The target was a putative pterin-4-alpha-carbinolamine dehydratase.

Target sequence: MSRVEPLSREAIEAALAELPGWTYADDRLQKTYTFGSFREAVSFIVRIAFEAEQLNHHPELHNVYNRVTLALTTHAAGNRVTARDVELARAIERIAWVK

Starting nanobody, numbered sequentially along the chain: EVQLVESGGGLVQPGGSLRLSCAASGRAISSLYVAWYRQAPGKGRELVAGILVEDELIYADSVKGRFTISRDNAKNTLYLQMNSLRPEDTAVYYCAALRLRGSTRYLDGSGIYFYWGQGTLVTVSS

Predicted structure:
Amino acid sequence: MSRVEPLSREAIEAALAELPGWTYADDRLQKTYTFGSFREAVSFIVRIAFEAEQLNHHPELHNVYNRVTLALTTHAAGNRVTARDVELARAIERIAWVK
Amino acid sequence: EVQLVESGGGLVQPGGSLRLSCAASGRAISSLYVAWYRQAPGKGRELVAGILVEDELIYADSVKGRFTISRDNAKNTLYLQMNSLRPEDTAVYYCAALRLRGSTRYLDGSGIYFYWGQGTLVTVSS
Repeated sequence: MSRVEPLSREAIEAALAELPGWTYADDRLQKTYTFGSFREAVSFIVRIAFEAEQLNHHPELHNVYNRVTLALTTHAAGNRVTARDVELARAIERIAWVK
Repeated sequence: EVQLVESGGGLVQPGGSLRLSCAASGRAISSLYVAWYRQAPGKGRELVAGILVEDELIYADSVKGRFTISRDNAKNTLYLQMNSLRPEDTAVYYCAALRLRGSTRYLDGSGIYFYWGQGTLVTVSS
């Protein structure tokens, strides 16, 4: 049985230094993206969905019109932030680089 | 409920071409967002090309200008035309489809459904 260990506050803060616009609160990494239209927001959601499925690690996602809010936490770690969440955030930033 | 079956992989020399096909069943491919992924030996799966909202096409930088994604809705089939193949294109290529359920103004993670094919091997070698 493998376990995913929660990151220390120091490790999380170090990761956030490389993740512009991401914050840590309430045991989650969070970021809100705003697009020019609902269509652009859906396109972003589709790109994230394909990446998250590849990584077998999925964000909480809420979309209202042109805004997409993502929250990342690892349920297997007791809903704490792990390296898996950081990996997903980095992948999401690569997808969003065109903006 | 969606099944995806890839074909067209094989051994090809550098500089050669292959056309991959992905036959879909269960739902119309026009109602899905579709993509090709690949996984090289010892590496993670990476997105190669996709057809997004309003037929927007996306490509990985490593394949732009060489690969073309397309679909034929009447045949319910997704294609990947691969030209100017290089040894680094060697990988198992996967067809993927994404279905979103939700309102036109709100989507949540519980309305995101994925389907994967079994993959087809492309080997680029002398």

All structures and binding effects described here were predicted computationally, and none was measured experimentally.

## Variant 1: V53G

Relative to the starting design, which served as the first reference, V53G left the predicted association with the target essentially unaltered. Val53 in CDR2 had rested against target Ser43, whereas glycine made no lasting contact, suggesting that this side chain contributed little. The reference was retained.

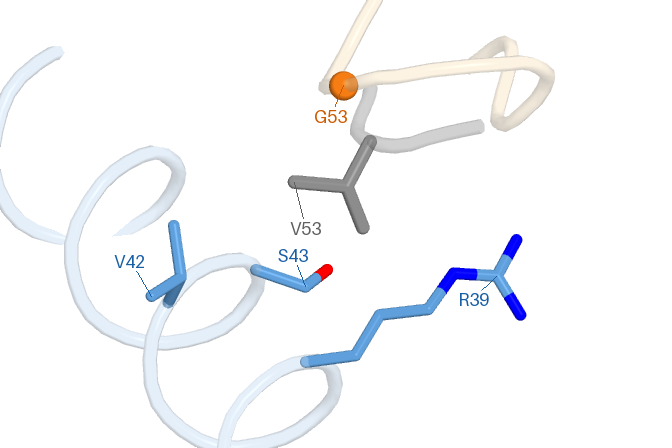
V53G near target Arg39, Val42 and Ser43, with the old side chain in gray, the new in orange and target residues in blue. Dashes in these pictures mark polar contacts in a single prediction; a bond that most other predictions lack is treated as absent in the text.

## Variant 2: F114W

In the F114W variant, predicted recognition of the target improved over the reference. Like phenylalanine, Trp114 in CDR3 lay against Ala49, Phe50 and Glu53 of the target helix, but it also formed a hydrogen bond to Glu53. The indole NH, a donor that phenylalanine lacks, probably accounted for the gain. This variant became the reference.

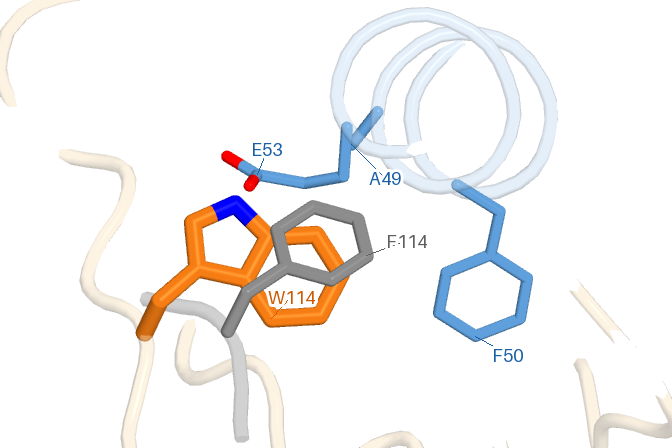
F114W beside target Ala49, Phe50 and Glu53.

## Variant 3: E54K

Compared with the reference, E54K produced roughly equivalent binding in the model. Glu54 in CDR2 had formed a salt bridge with target Arg39; lysine still touched that residue but brought like charges together. The contacts did not explain why this reversal was tolerated. Glu54 was kept.

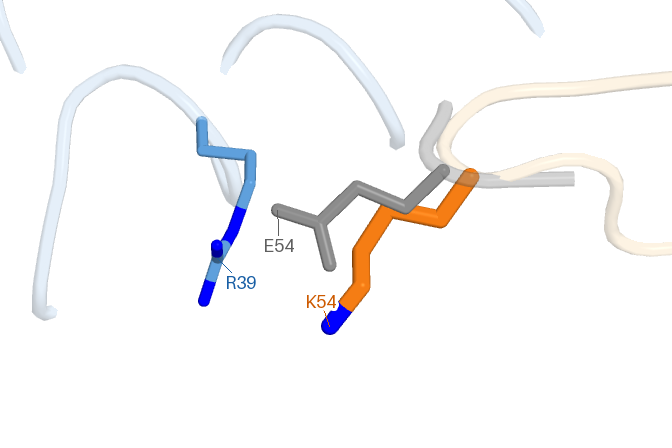
E54K next to target Arg39.

## Variant 4: L52W

For the L52W variant, the computed strength of binding shrank sharply. Leu52 in CDR2 had fitted against target Val46, Arg47 and Phe50, and with tryptophan the binder could not be placed reliably. The indole was probably too bulky for this space, and leucine was retained.

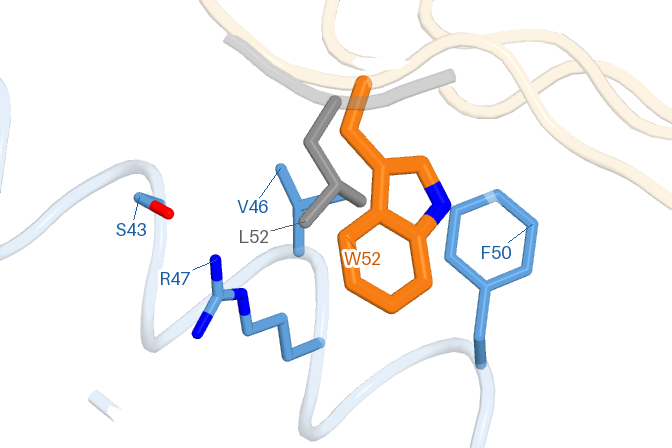
L52W with target Ser43, Val46, Arg47 and Phe50.

## Variant 5: V34I and A35R

After V34I and A35R in CDR1, the predicted affinity was much lower. Binder Ala35 had contacted target Phe50, which Val34 only grazed, and the variant gave no dependable binding geometry. A long, charged arginine may have been hard to accommodate beside that ring, although the substitutions were not tested separately. Neither was kept.

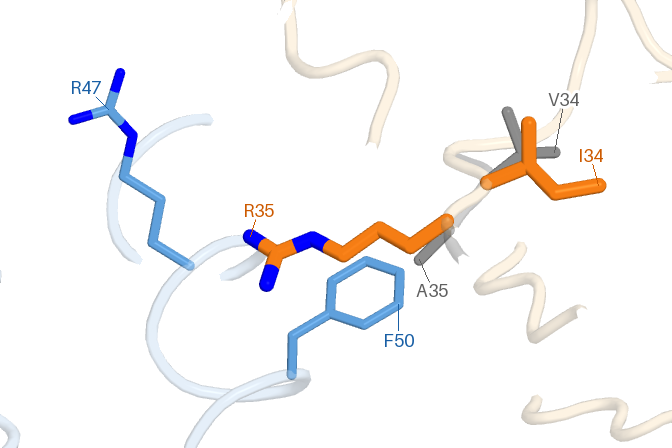
V34I and A35R near target Arg47 and Phe50.

## Variant 6: G102F and R105M

Relative to the reference, G102F and R105M together strengthened the predicted association. Neither CDR3 position had held a stable contact in the reference. Phe102 now met target Phe38 and Val42, while Met105 lay against target Phe38 and Tyr65 and formed a backbone hydrogen bond with the latter. The pair plausibly buried more hydrophobic surface, and this variant became the reference.

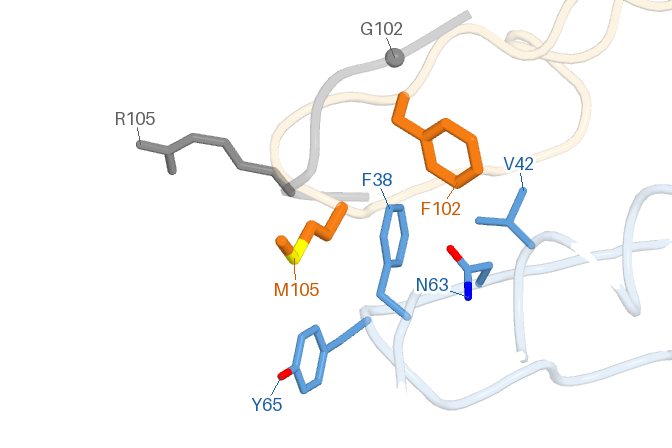
G102F and R105M with target Phe38, Val42, Asn63 and Tyr65.

## Variant 7: F102V

In the F102V variant, modelled recognition was poorer than in the reference. Phenylalanine had covered target Phe38 and Val42, but valine only brushed Phe38, and binder Met105 lost its own contact with that ring. Valine appeared too short for this patch despite being hydrophobic, and Phe102 stayed.

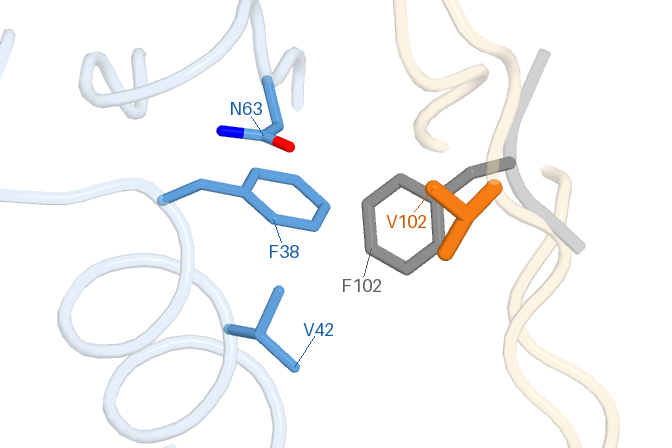
F102V near target Phe38, Val42 and Asn63.

## Variant 8: L100G

Compared with the reference, L100G produced far looser predicted binding. Leu100 in CDR3 had rested on target Ile45, and without it no reliable complex emerged. Glycine may have both removed a hydrophobic contact and made the loop more flexible. The substitution was discarded.

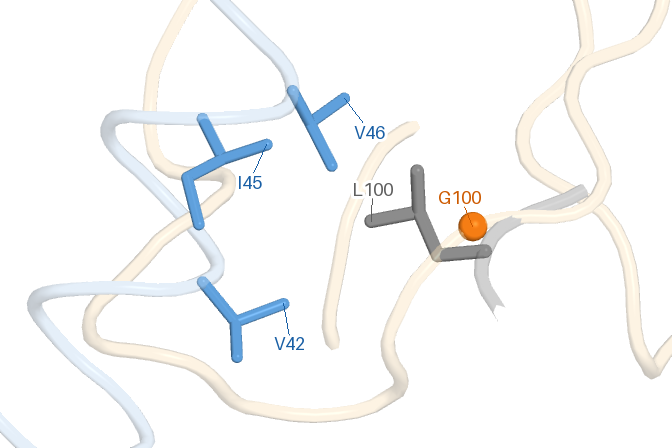
L100G superimposed on the earlier design's pose, with target Val42, Ile45 and Val46.

## Variant 9: Y33I and F102L

For the variant combining Y33I and F102L, the computed strength of binding fell steeply. Ile33 in CDR1 preserved the tyrosine's contacts with target Val46 and Phe50, whereas Leu102 only skimmed target Phe38 and Val42. Looser packing there would fit the F102V result, but a cost from Y33I could not be excluded. Both were set aside.

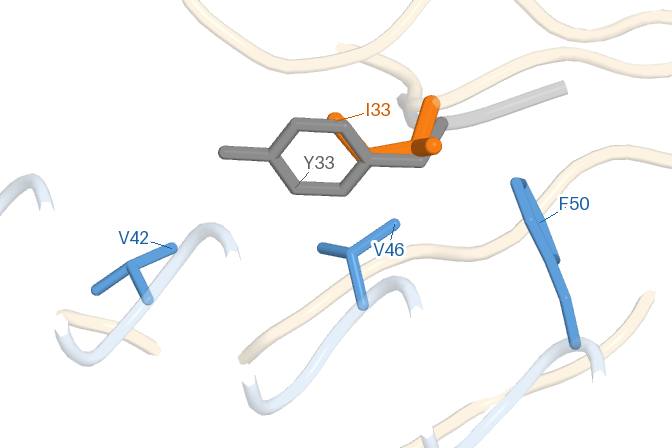
Y33I beside target Val42, Val46 and Phe50.

## Variant 10: F102H

After F102H, the expected affinity was lower. Histidine still reached target Phe38 but no longer Val42, and binder Leu100 and Met105 lost their contacts with target Ile45 and Phe38, respectively. A smaller, more polar ring seemed to suit this hydrophobic surface less well. The reference was unchanged.

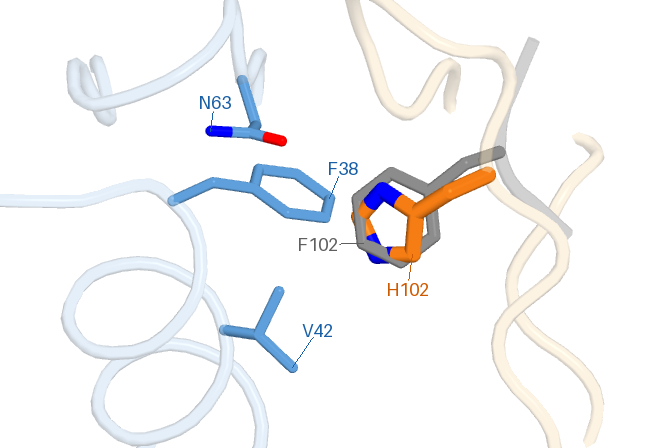
F102H with target Phe38, Val42 and Asn63.

## Variant 11: W114V

Relative to the reference, W114V greatly weakened the predicted association. Tryptophan had spanned target Ala49, Phe50 and Glu53, whereas the valine variant could not be positioned with confidence. The order of tryptophan, phenylalanine and valine suggested that a broad aromatic surface mattered here, in addition to the hydrogen bond. Trp114 was retained.

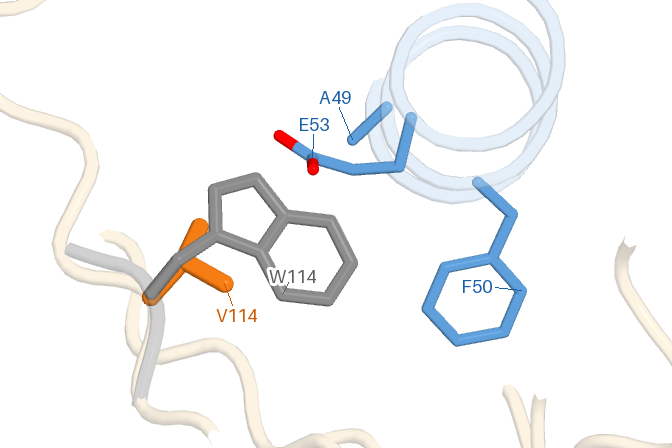
W114V superimposed on the earlier design's pose, with target Ala49, Phe50 and Glu53.

## Variant 12: M105V

In the M105V variant, predicted recognition was much poorer than in the reference. Methionine's contacts with target Phe38 and Tyr65 disappeared, including the backbone hydrogen bond, and valine only grazed target His62. Binder Tyr106 also parted from target Val64, so the short, branched side chain may have displaced this stretch of CDR3. Met105 was kept.

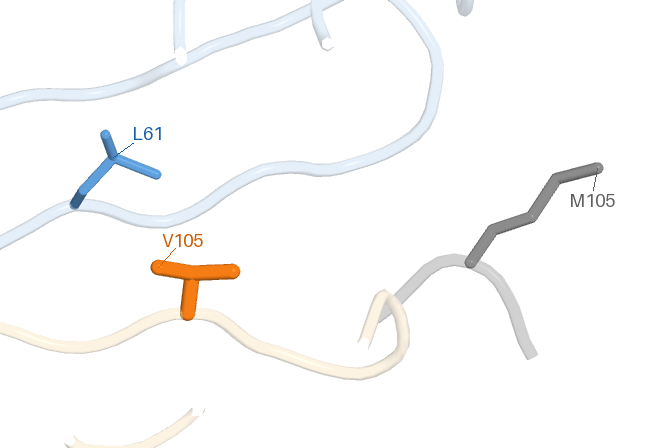
M105V near target Leu61, with the old binder superimposed on the new pose.

## Variant 13: G109N

Compared with the reference, G109N produced much tighter binding in the model. Gly109 in CDR3 had made only glancing contact with target Leu61, whereas asparagine formed hydrogen bonds to the backbone of target Pro59 and Leu61. Binder Tyr106 also gained a hydrogen bond to target His62. An amide can both donate and accept such bonds, and it probably secured the loop along the target strand. This variant became the reference.

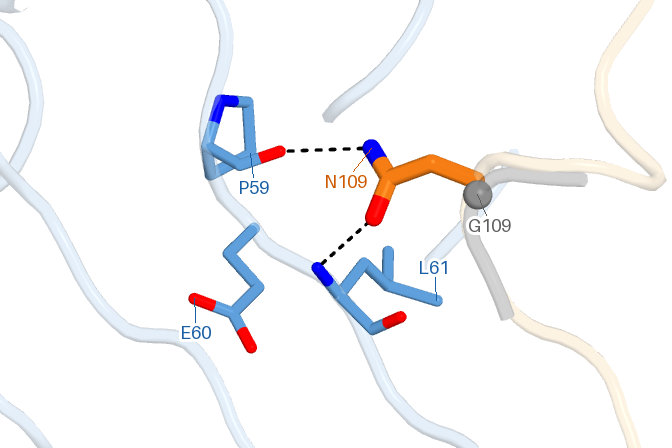
G109N beside target Pro59, Glu60 and Leu61.

## Variant 14: Y33Q and A35I

For the variant carrying Y33Q and A35I, the predicted strength of binding shrank markedly. Binder Gln33 kept the contact with target Val46 but lost that with Phe50, which binder Ile35 touched as alanine had. Loss of aromatic packing, crowding by isoleucine, or both could have been responsible. Neither substitution was carried forward.

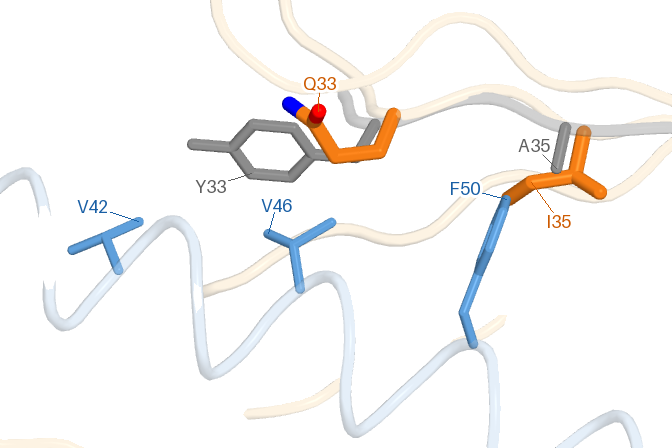
Y33Q and A35I with target Val42, Val46 and Phe50.

## Variant 15: L107Y and N109Y

After L107Y and N109Y in CDR3, the computed affinity was far lower. Leu107 had contacted target Ile45 and shared a backbone hydrogen bond with target Asn63, but Tyr107 only brushed target His62. Tyr109 held no stable contact in place of the asparagine's hydrogen bonds. Either large ring might have disturbed the pairing with the strand, and the reference was retained.

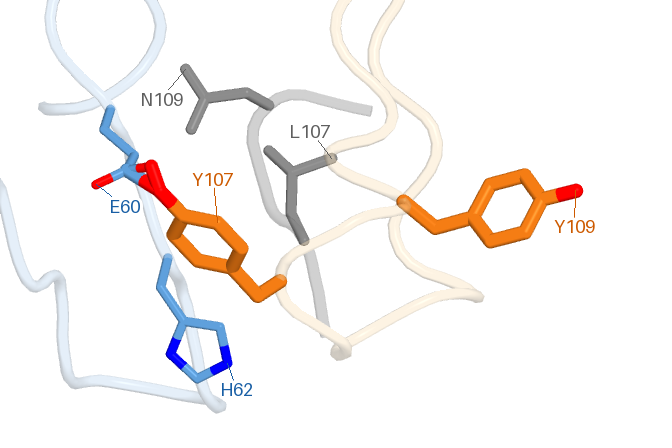
L107Y and N109Y near target Glu60 and His62, with the old binder superimposed on the new pose.

## Variant 16: E54I and L98F

Relative to the reference, E54I and L98F greatly weakened the modelled association. Binder Ile54 touched target Arg39 without the former salt bridge, and Phe98 in CDR3 met target Val46, Ala49 and Phe50 just as leucine had. Since E54K had been tolerated in an earlier background, crowding by Phe98 seemed the likelier cause, although it was not isolated. Both substitutions were discarded.

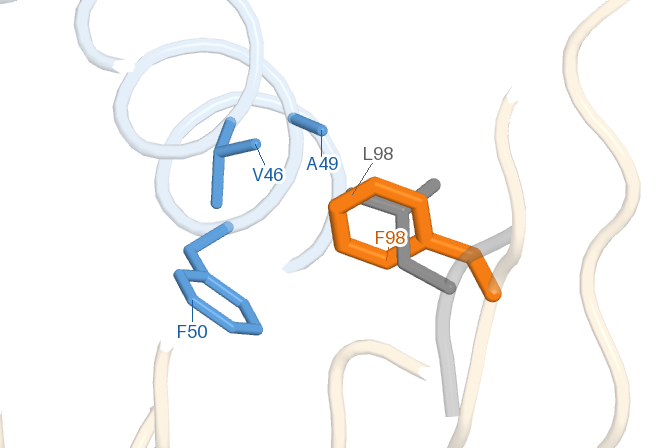
L98F beside target Val46, Ala49 and Phe50.

## The preferred design and its interface

Variant 13 ranked highest overall. It carried G102F, R105M, G109N and F114W and was predicted to bind far better than the starting design.

Final sequence: EVQLVESGGGLVQPGGSLRLSCAASGRAISSLYVAWYRQAPGKGRELVAGILVEDELIYADSVKGRFTISRDNAKNTLYLQMNSLRPEDTAVYYCAALRLRFSTMYLDNSGIYWYWGQGTLVTVSS

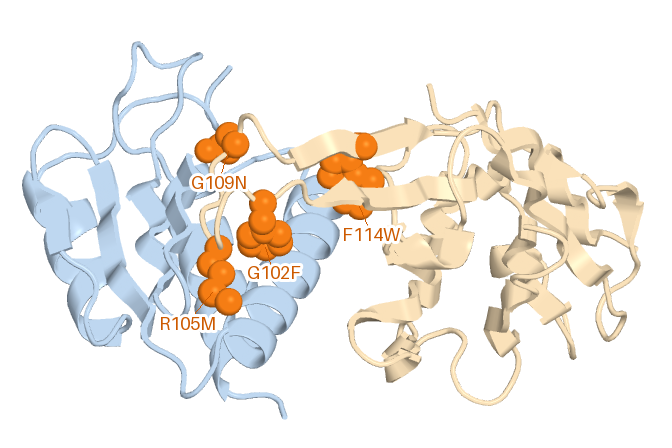
The final complex, with the target in pale blue, the binder in pale orange and side chains differing from the start as orange spheres.

The predictions favored a binder that covered the hydrophobic face of the target helix, from Phe38 to Phe50, while pairing CDR3 with the neighboring strand. On the helix, they preferred phenylalanine at binder position 102, a broad aromatic hydrogen-bond donor at 114, and leucine at 52 and 100. Along the strand and its adjoining loops, they preferred a long, flexible hydrophobic residue at 105 and an amide able to bond to the target backbone at 109. Binder Tyr33, Ala35, Leu98 and Leu107 also appeared worth preserving, though each was changed only alongside another residue.

Binder positions 53 and 54 tolerated the single substitutions tried. The changes to avoid, according to the predictions, were smaller side chains at 100, 102, 105 and 114, added bulk at 52 and, less certainly, added bulk at 35, 98, 107 and 109.